Reading the interface of a minibinder designed against cofilin

Our target is cofilin/ADF from Monocercomonoides exilis: MSYTTVGAIQVKNEEEVREVVADIKNDATETNFVVLGYEDGKSNCIQLVAKGTEGIAGVLPLMTPTFMGYAYIRVISGDAESRRPKFIFISFSGESVSLVKKGKMGTHVSSINTLFGYSHIQVQASLPSELDEADLMDKVKKASGADYDSGSNKGGYTSKVTEIKAEGSKAFSS

Our starting design is a 66-residue minibinder: QEIYNLSAKEILELYRNPNSPEGIKLYNLIKKRYKELGKLSKKKEDRASKEYYYTLYKLFKKKFAQ

The two are predicted to dock like this:
């Protein structure tokens, strides 16, 4: 057991956490979610709470009214010819978590991002209904279209422009 | 009674093995709690519990339908 300082937080068994994240990013592994939480009685110590292969469904049992923590999830988005792994970052603090703790948690988000790395969407939630799978997948699709369109995308997604799915560089030139 | 005290991690493990006696008990408890909260709760602080049990109900219902 070890604690490692990562920015504003300490991570219990950091190597184990990084191995799980590496598995999630490796599309050859079946591991597709991790949940991190705070160690009891310590406001800045992050520990592994759960990992598995159930994607969003595996995260939701952990999202209780008193839970505060983070999730990183690999999902597959796109049609049969362009299916791609996409990554979701969730920052969760249940409605029974005090405002003081919610505020402290906000100062830790960038440190958690150094553990998780890239994500296609970031979601902050206080209720598990805010983490509905269909809604999250829709956000992933819109962000992925924006990524395509930020090679050129503004069109049918989050930006003004529909011009866009066709050619990445055209959207940027307009 | 003891199921009311299950941790979130224990609930996840039962979701993975839902046909165990404990998993079936948990599903029935979730359904009961969701219906009770839906009928009686008028308070905002009960909303988070209702949302959580509704989420669990949907998860287990889908799992048992498979």
């Amino acid at each position: 057991m070890s604690y490692t300082t990562v920015g504003a937080i300490q991570v219990k068994n950091e190597e184990e956490v990084r191995e799980v994240v590496a598995d999630i990013k490796n599309d050859a592994t079946e591991t597709n979610f991790v949940v991190l939480g705070y160690e009891d009685g310590k406001s800045n110590c992050i520990q592994l709470v759960a990992k598995g292969t159930e994607g969003i469904a595996g995260v939701l049992p952990l999202m209780t009214p008193t839970f505060m923590g983070y999730a990183y999830i690999r999902v597959i988005s796109g049609d049969a010819e362009s299916r791609r792994p996409k990554f979701i970052f969730i920052s969760f603090s249940g409605e029974s978590v005090s405002l003081v703790k919610k505020g402290k948690m906000g100062t830790h988000v960038s440190s958690i991002n150094t553990l998780f790395g890239y994500s296609h969407i970031q979601v902050q939630a206080s209720l598990p209904s805010e983490l509905d799978e269909a809604d999250l997948m829709d956000k992933v699709k819109k962000a992925s279209g924006a990524d395509y369109d930020s090679g050129s995308n503004k069109g049918g997604y989050t930006s003004k422009v529909t011009e866009i799915k066709a050619e990445g560089s055209k959207a940027f030139s307009s | 009674q003891e199921i009311y005290n299950l941790s979130a991690k224990e609930i996840l493990e039962l979701y993975r093995n839902p046909n165990s006696p404990e998993g079936i008990k948990l599903y029935n408890l979730i359904k009961k709690r969701y219906k009770e909260l839906g009928k009686l709760s008028k308070k905002k602080e009960d909303r988070a519990s209702k949302e959580y049990y509704y989420t669990l109900y949907k998860l287990f219902k889908k799992k048992f339908a498979q």

The site spans the target's helical stretch from Ala57 to Leu62, the following loop through Pro65, a strand around Val49 and Lys51, and a patch from Leu127 to Ser129. The binder meets it with helices 1 and 3. Every structure and outcome here is computed, and none has been checked by experiment. Each variant is built on the running best and compared with it, beginning with the starting design.

We begin in helix 1 with Ala8→Thr + Leu12→Met. Ala8 rests on the target's Leu62, and Leu12 on its Gly58 and Pro61. After these replacements, the binder is predicted to show a large loss in affinity. Both new residues keep those partners, but the binder's Lys9 loses the target's Val49, and its Tyr15 loses Ala57. The new shapes may unsettle the way the helix sits.

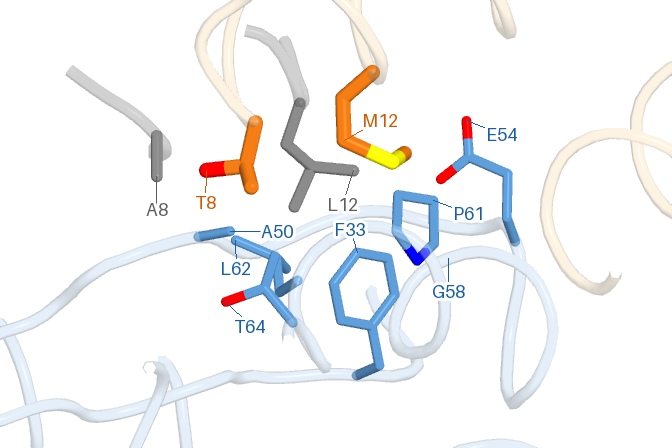
Leu12→Met and Ala8→Thr near the target's Gly58, Pro61 and Leu62, with old side chains gray, new ones orange and target residues blue. In every panel, a dashed line is a polar contact in that particular model; the text follows the consensus of the predictions, so the two can differ.

In helix 3, take Ala48→Met + Thr55→Glu. Ala48 touches the target's Pro65, while Thr55 lies against its Leu60 and Pro128. Computationally, this binder compares very unfavorably with the running best. Met48 additionally reaches the target's Glu95, but Glu55 trades Leu60 for Ser129 and comes near the like-charged Asp132. The binder's Leu59 also loses Leu60. An acid plausibly suits this largely nonpolar spot poorly.

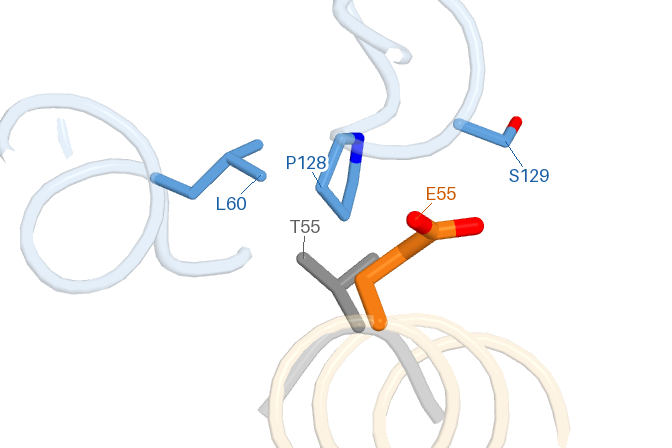
Thr55→Glu beside the target's Leu60, Pro128 and Ser129.

Next is Ala8→Ser + Tyr52→Gln. Ala8 contacts the target's Leu62; Tyr52 hydrogen-bonds to the backbone of Pro61 and lies along Pro61, Met63, Thr64 and Pro65. This variant's affinity probably sinks far below the running best. Ser8 keeps Leu62, but Gln52 holds only Thr64 and Pro65, without the hydrogen bond, and the binder's Leu12 slips off Pro61. Glutamine presumably cannot replace the ring's broad surface.

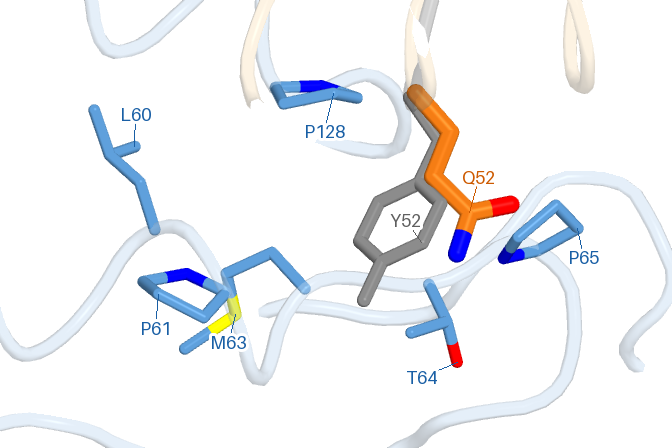
Tyr52→Gln along the target's Pro61, Met63, Thr64 and Pro65.

Now consider Arg47→Glu + Leu59→Arg. Arg47 has no lasting contact with the target, whereas Leu59 nestles against its Ala57, Leu60 and Pro61. What this pair produces in the prediction is much weaker binding. The complex has no reliable arrangement, so we cannot read new contacts. The likelier cause is the charge placed on a hydrophobic patch at position 59.

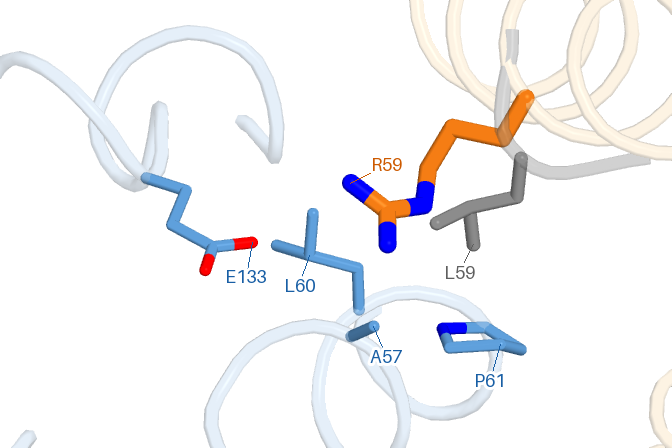
Leu59→Arg near the target's Ala57, Leu60 and Pro61.

We return to helix 1 for Ala8→Met + Lys9→Arg, where the old residues touch the target's Leu62 and Val49, respectively. For the target, the computed verdict is unfavorable. Met8 extends to Thr64 and Phe67, and Arg9 adds hydrogen bonds to the backbone of Leu48 and Val49. Yet the binder's Leu12 loses Pro61, so the added reach may come at the expense of central packing.

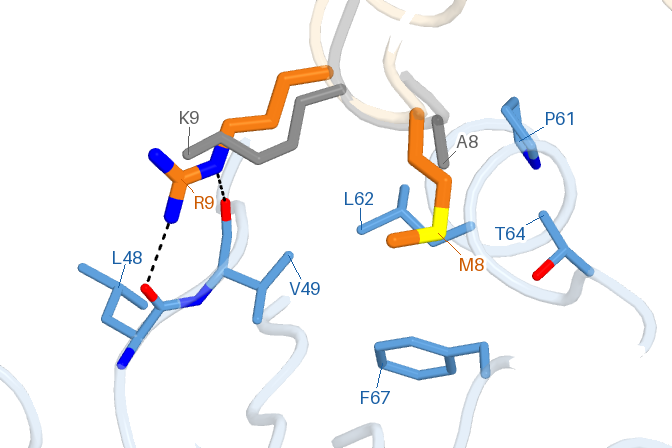
Ala8→Met and Lys9→Arg with the target's Leu48, Val49, Leu62, Thr64 and Phe67.

Then comes Glu51→Lys + Leu59→Lys. Glu51 leans on the target's Leu127 and hydrogen-bonds to Ser129, and Leu59 covers Ala57, Leu60 and Pro61. Predicted binding after these replacements is sharply reduced. Again the model cannot place the binder with confidence. Both variants with a positive charge at position 59 behave this way, which casts suspicion there, although neither changes it alone.

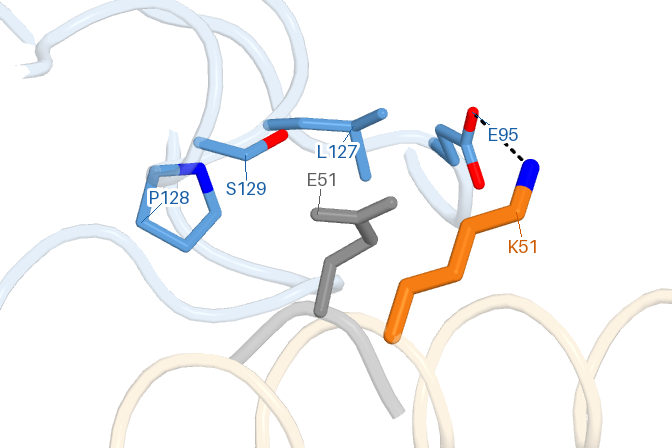
Glu51→Lys near the target's Leu127, Pro128 and Ser129.

Our next variant is Leu12→Thr + Arg47→Tyr. Leu12 sits on the target's Gly58 and Pro61, while Arg47 has no steady partner. With this pair, the binder is expected to lose affinity relative to the running best. Thr12 only grazes Pro61 and Leu62, and Tyr47 just brushes Leu127. Threonine is probably too short to fill leucine's place.

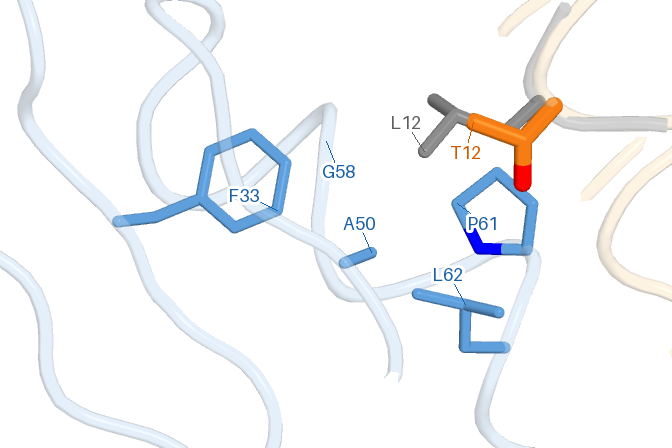
Leu12→Thr facing the target's Gly58, Pro61 and Leu62.

In Ser49→Thr + Glu51→Arg, we replace a serine that skims the target's Pro65 and the glutamate that meets Leu127 and Ser129. Computationally, this binder performs comparably to the running best, and it is not carried forward. Thr49 remains marginal, and Arg51 keeps Leu127 but loses the Ser129 hydrogen bond. Position 51 can apparently accept a positive charge, which points further toward position 59 in the double lysine variant.

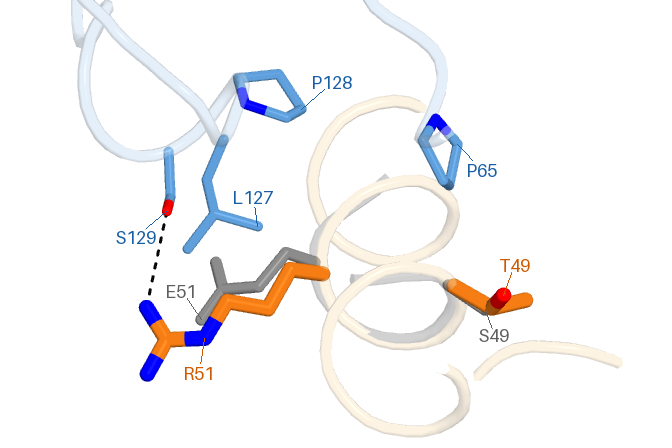
Glu51→Arg and Ser49→Thr with the target's Pro65, Leu127 and Ser129.

Now take Ala8→Ile + Tyr52→Arg. Ala8 lies against the target's Leu62, and Tyr52 spans the loop from Pro61 to Pro65. The variant's affinity probably falls well below the running best. No dependable binding position emerges. Exchanging the ring for a flexible, charged chain could explain this, as could crowding from a branched residue at position 8.

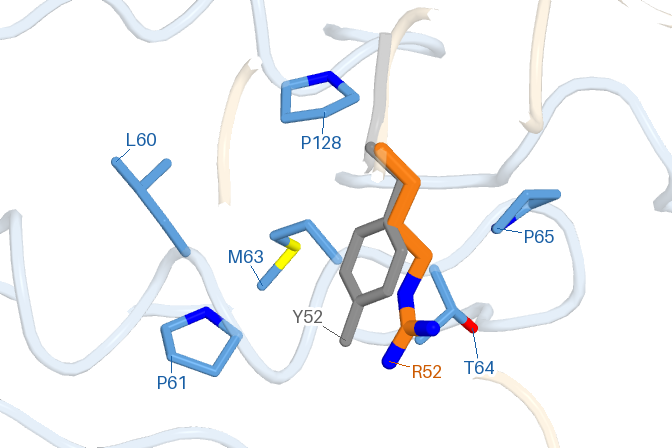
Tyr52→Arg, overlaid on the earlier design's pose, beside the target's Pro61, Met63, Thr64 and Pro65.

Two familiar replacements meet in Ala8→Met + Arg47→Glu. Ala8 touches the target's Leu62, and Arg47 makes no stable contact. What they produce is weaker modelled binding. Glu47 finds no partner, though the binder's Lys44 gains a salt bridge to the target's Glu95. Met8 again reaches Thr64 and Phe67, and the binder's Leu12 again loses Pro61, suggesting that methionine shifts the helix. Since a pose survives with Glu47, Arg59 looks more responsible for the earlier loss of one.

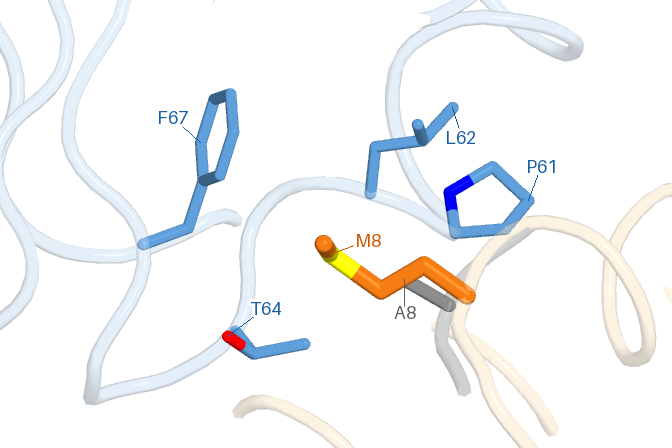
Ala8→Met near the target's Pro61, Leu62, Thr64 and Phe67.

Next we have Lys9→Asp + Arg16→Lys. Lys9 lies on the target's Val49; Arg16 hydrogen-bonds to the backbone of Lys51, and both packs and forms a salt bridge with Glu54. Toward the target, this pair is predicted to be strongly unfavorable. Asp9 hardly reaches Val49 and Ala50, while Lys16 keeps the salt bridge but not the backbone bond. The binder's Ile11 picks up Pro61, Leu12 moves from Pro61 toward Glu54, and Leu59 loses Leu60. Charge alone at position 16 may be too little to hold the helix in place.

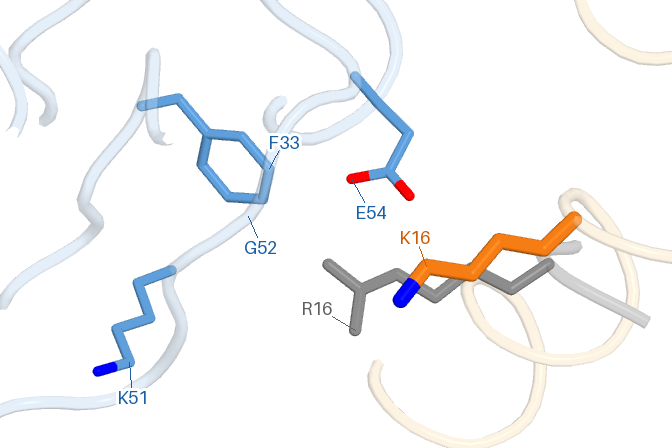
Arg16→Lys beside the target's Lys51 and Glu54.

With Arg16→Val + Thr55→Glu, we change the arginine tied to the target's Lys51 and Glu54, and the threonine resting on Leu60 and Pro128. Binding after this pair is, by prediction, greatly reduced. Val16 touches Glu54 but forms neither polar bond, and Glu55 again swaps Leu60 for Ser129. The binder's Ile11 gains Pro61, Leu12 gains Phe33, and Lys9 loses Val49. Both replacements remove contacts, so both may contribute.

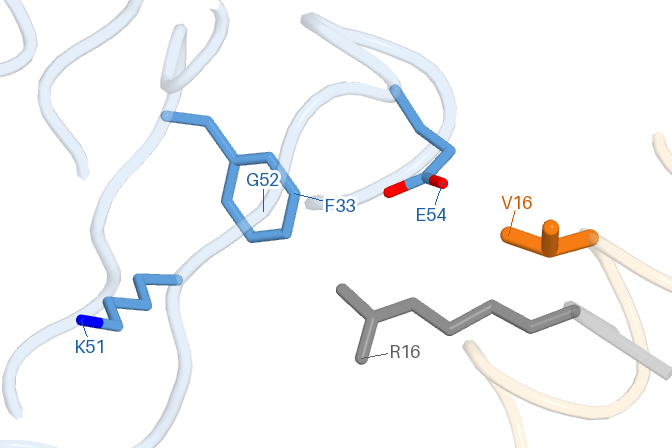
Arg16→Val beside the target's Lys51 and Glu54.

Consider Asp46→Tyr + Glu51→Asp. Asp46 has no regular contact with the target, while Glu51 meets its Leu127 and Ser129. After these replacements, the binder is predicted to gain affinity, and it becomes the running best. Tyr46 also stays clear of the target. Asp51 fits against Leu127, Pro128 and Ser129, and hydrogen-bonds to the serine's backbone as well as its side chain. The shorter acid seems well placed to cap the start of that target helix, though the pairing prevents us from giving it sole credit.

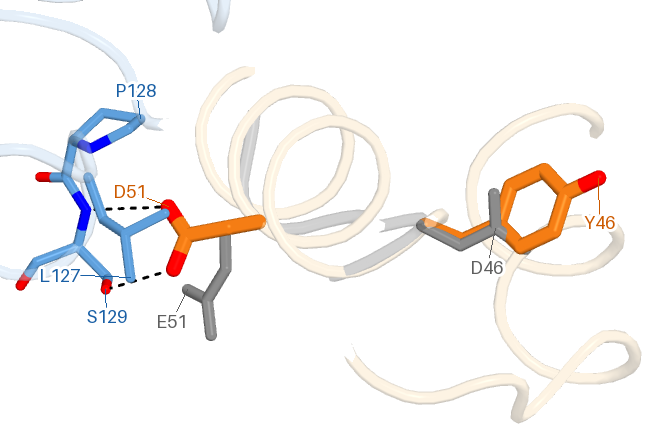
Glu51→Asp, made together with Asp46→Tyr, near the target's Leu127, Pro128 and Ser129.

On that background comes Leu29→Glu + Phe64→Leu, in helices 2 and 3. Neither old residue makes steady contact with the target. Computationally, this binder compares favorably with the running best and takes its place, keeping Tyr46 and Asp51. The new residues do not engage the target either, so contacts leave the result unexplained.

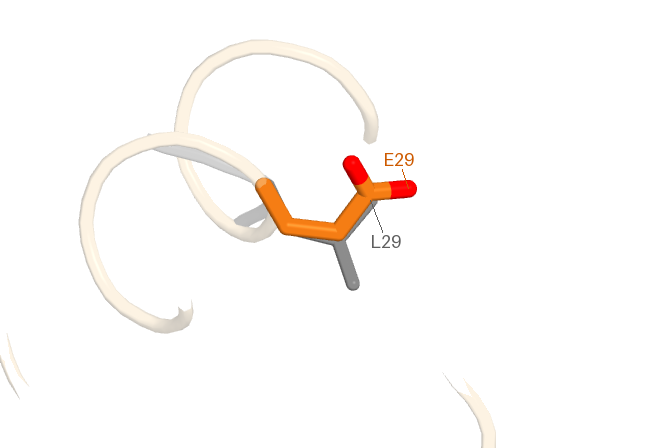
Leu29→Glu, with no target residue near enough to be drawn.

Now we try Leu12→Tyr + Arg47→Lys. In the running best, Leu12 touches the target's Gly58, Pro61 and Leu62, and Arg47 now has a salt bridge to Glu95. This variant's affinity probably drops far below the running best. Lys47 preserves the bridge. Tyr12 leaves Pro61, reaches Phe33 and Ala50, and hydrogen-bonds to Glu54 and the Lys51 backbone. Meanwhile the binder's Arg16 loses its own bond to that backbone, and Lys9 loses Val49. The ring appears to displace its neighbors' interactions.

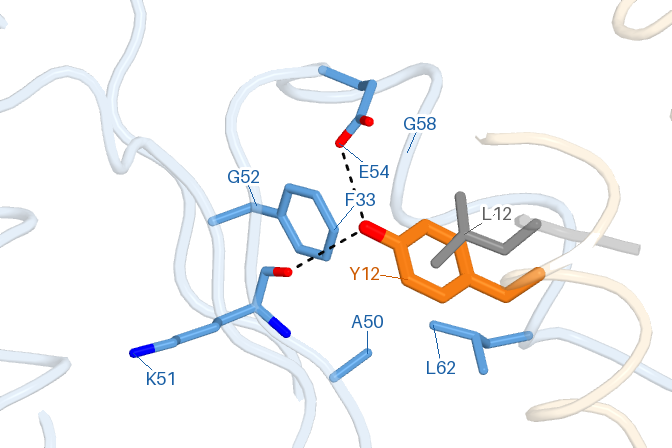
Leu12→Tyr among the target's Phe33, Ala50, Lys51, Glu54, Gly58 and Leu62.

Then there is Lys9→Leu + Tyr52→Met. Lys9 contacts the target's Val49, while Tyr52 bonds to the Pro61 backbone, covers the loop through Pro65 and now also touches Pro128. What this pair produces is weaker predicted binding. Leu9 adds Leu62 and the binder's Gln1 picks up Thr66, but Met52 retains only Thr64. Hydrophobicity alone seems a poor substitute for tyrosine's ring and hydroxyl.

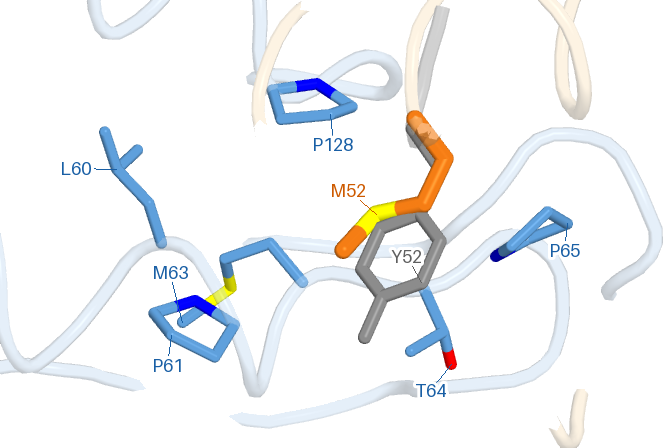
Tyr52→Met near the target's Pro61, Thr64, Pro65 and Pro128.

The best design overall carries Leu29→Glu + Asp46→Tyr + Glu51→Asp + Phe64→Leu. It is predicted to bind better than the start, with a confidently modelled interface.

Its sequence is: QEIYNLSAKEILELYRNPNSPEGIKLYNEIKKRYKELGKLSKKKEYRASKDYYYTLYKLFKKKLAQ

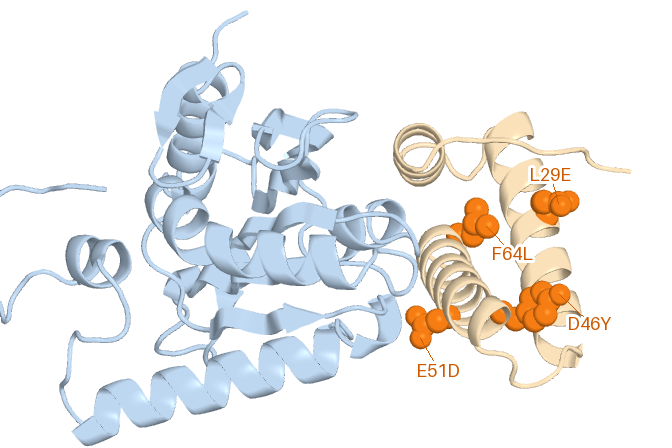
The whole final complex, with the target pale blue, the binder pale orange and side chains that differ from the start as orange spheres.

So what does this target want? The predictions favor close nonpolar packing around its Pro61, supplied by the binder's Leu12, Tyr52, Leu56 and Leu59, with Tyr15 on the nearby Ala57. They favor tyrosine at binder position 52, for its broad ring and backbone hydrogen bond, and leucine at 12 over a shorter, more flexible or aromatic residue. Small side chains suit the binder's Ala8, Ala48 and Thr55, and Lys9 is best left on the target's Val49.

At the edges, they favor the binder's Arg16, linking the target's Lys51 backbone and Glu54, and its Asp51, bonding to Ser129; a positive residue at 47 can pair with the target's Glu95. They argue against charge at binder position 59, an acid at 55, bulk at 8, and new contacts gained at the cost of packing on Pro61. Because the replacements all come in pairs, each single-position preference remains an inference.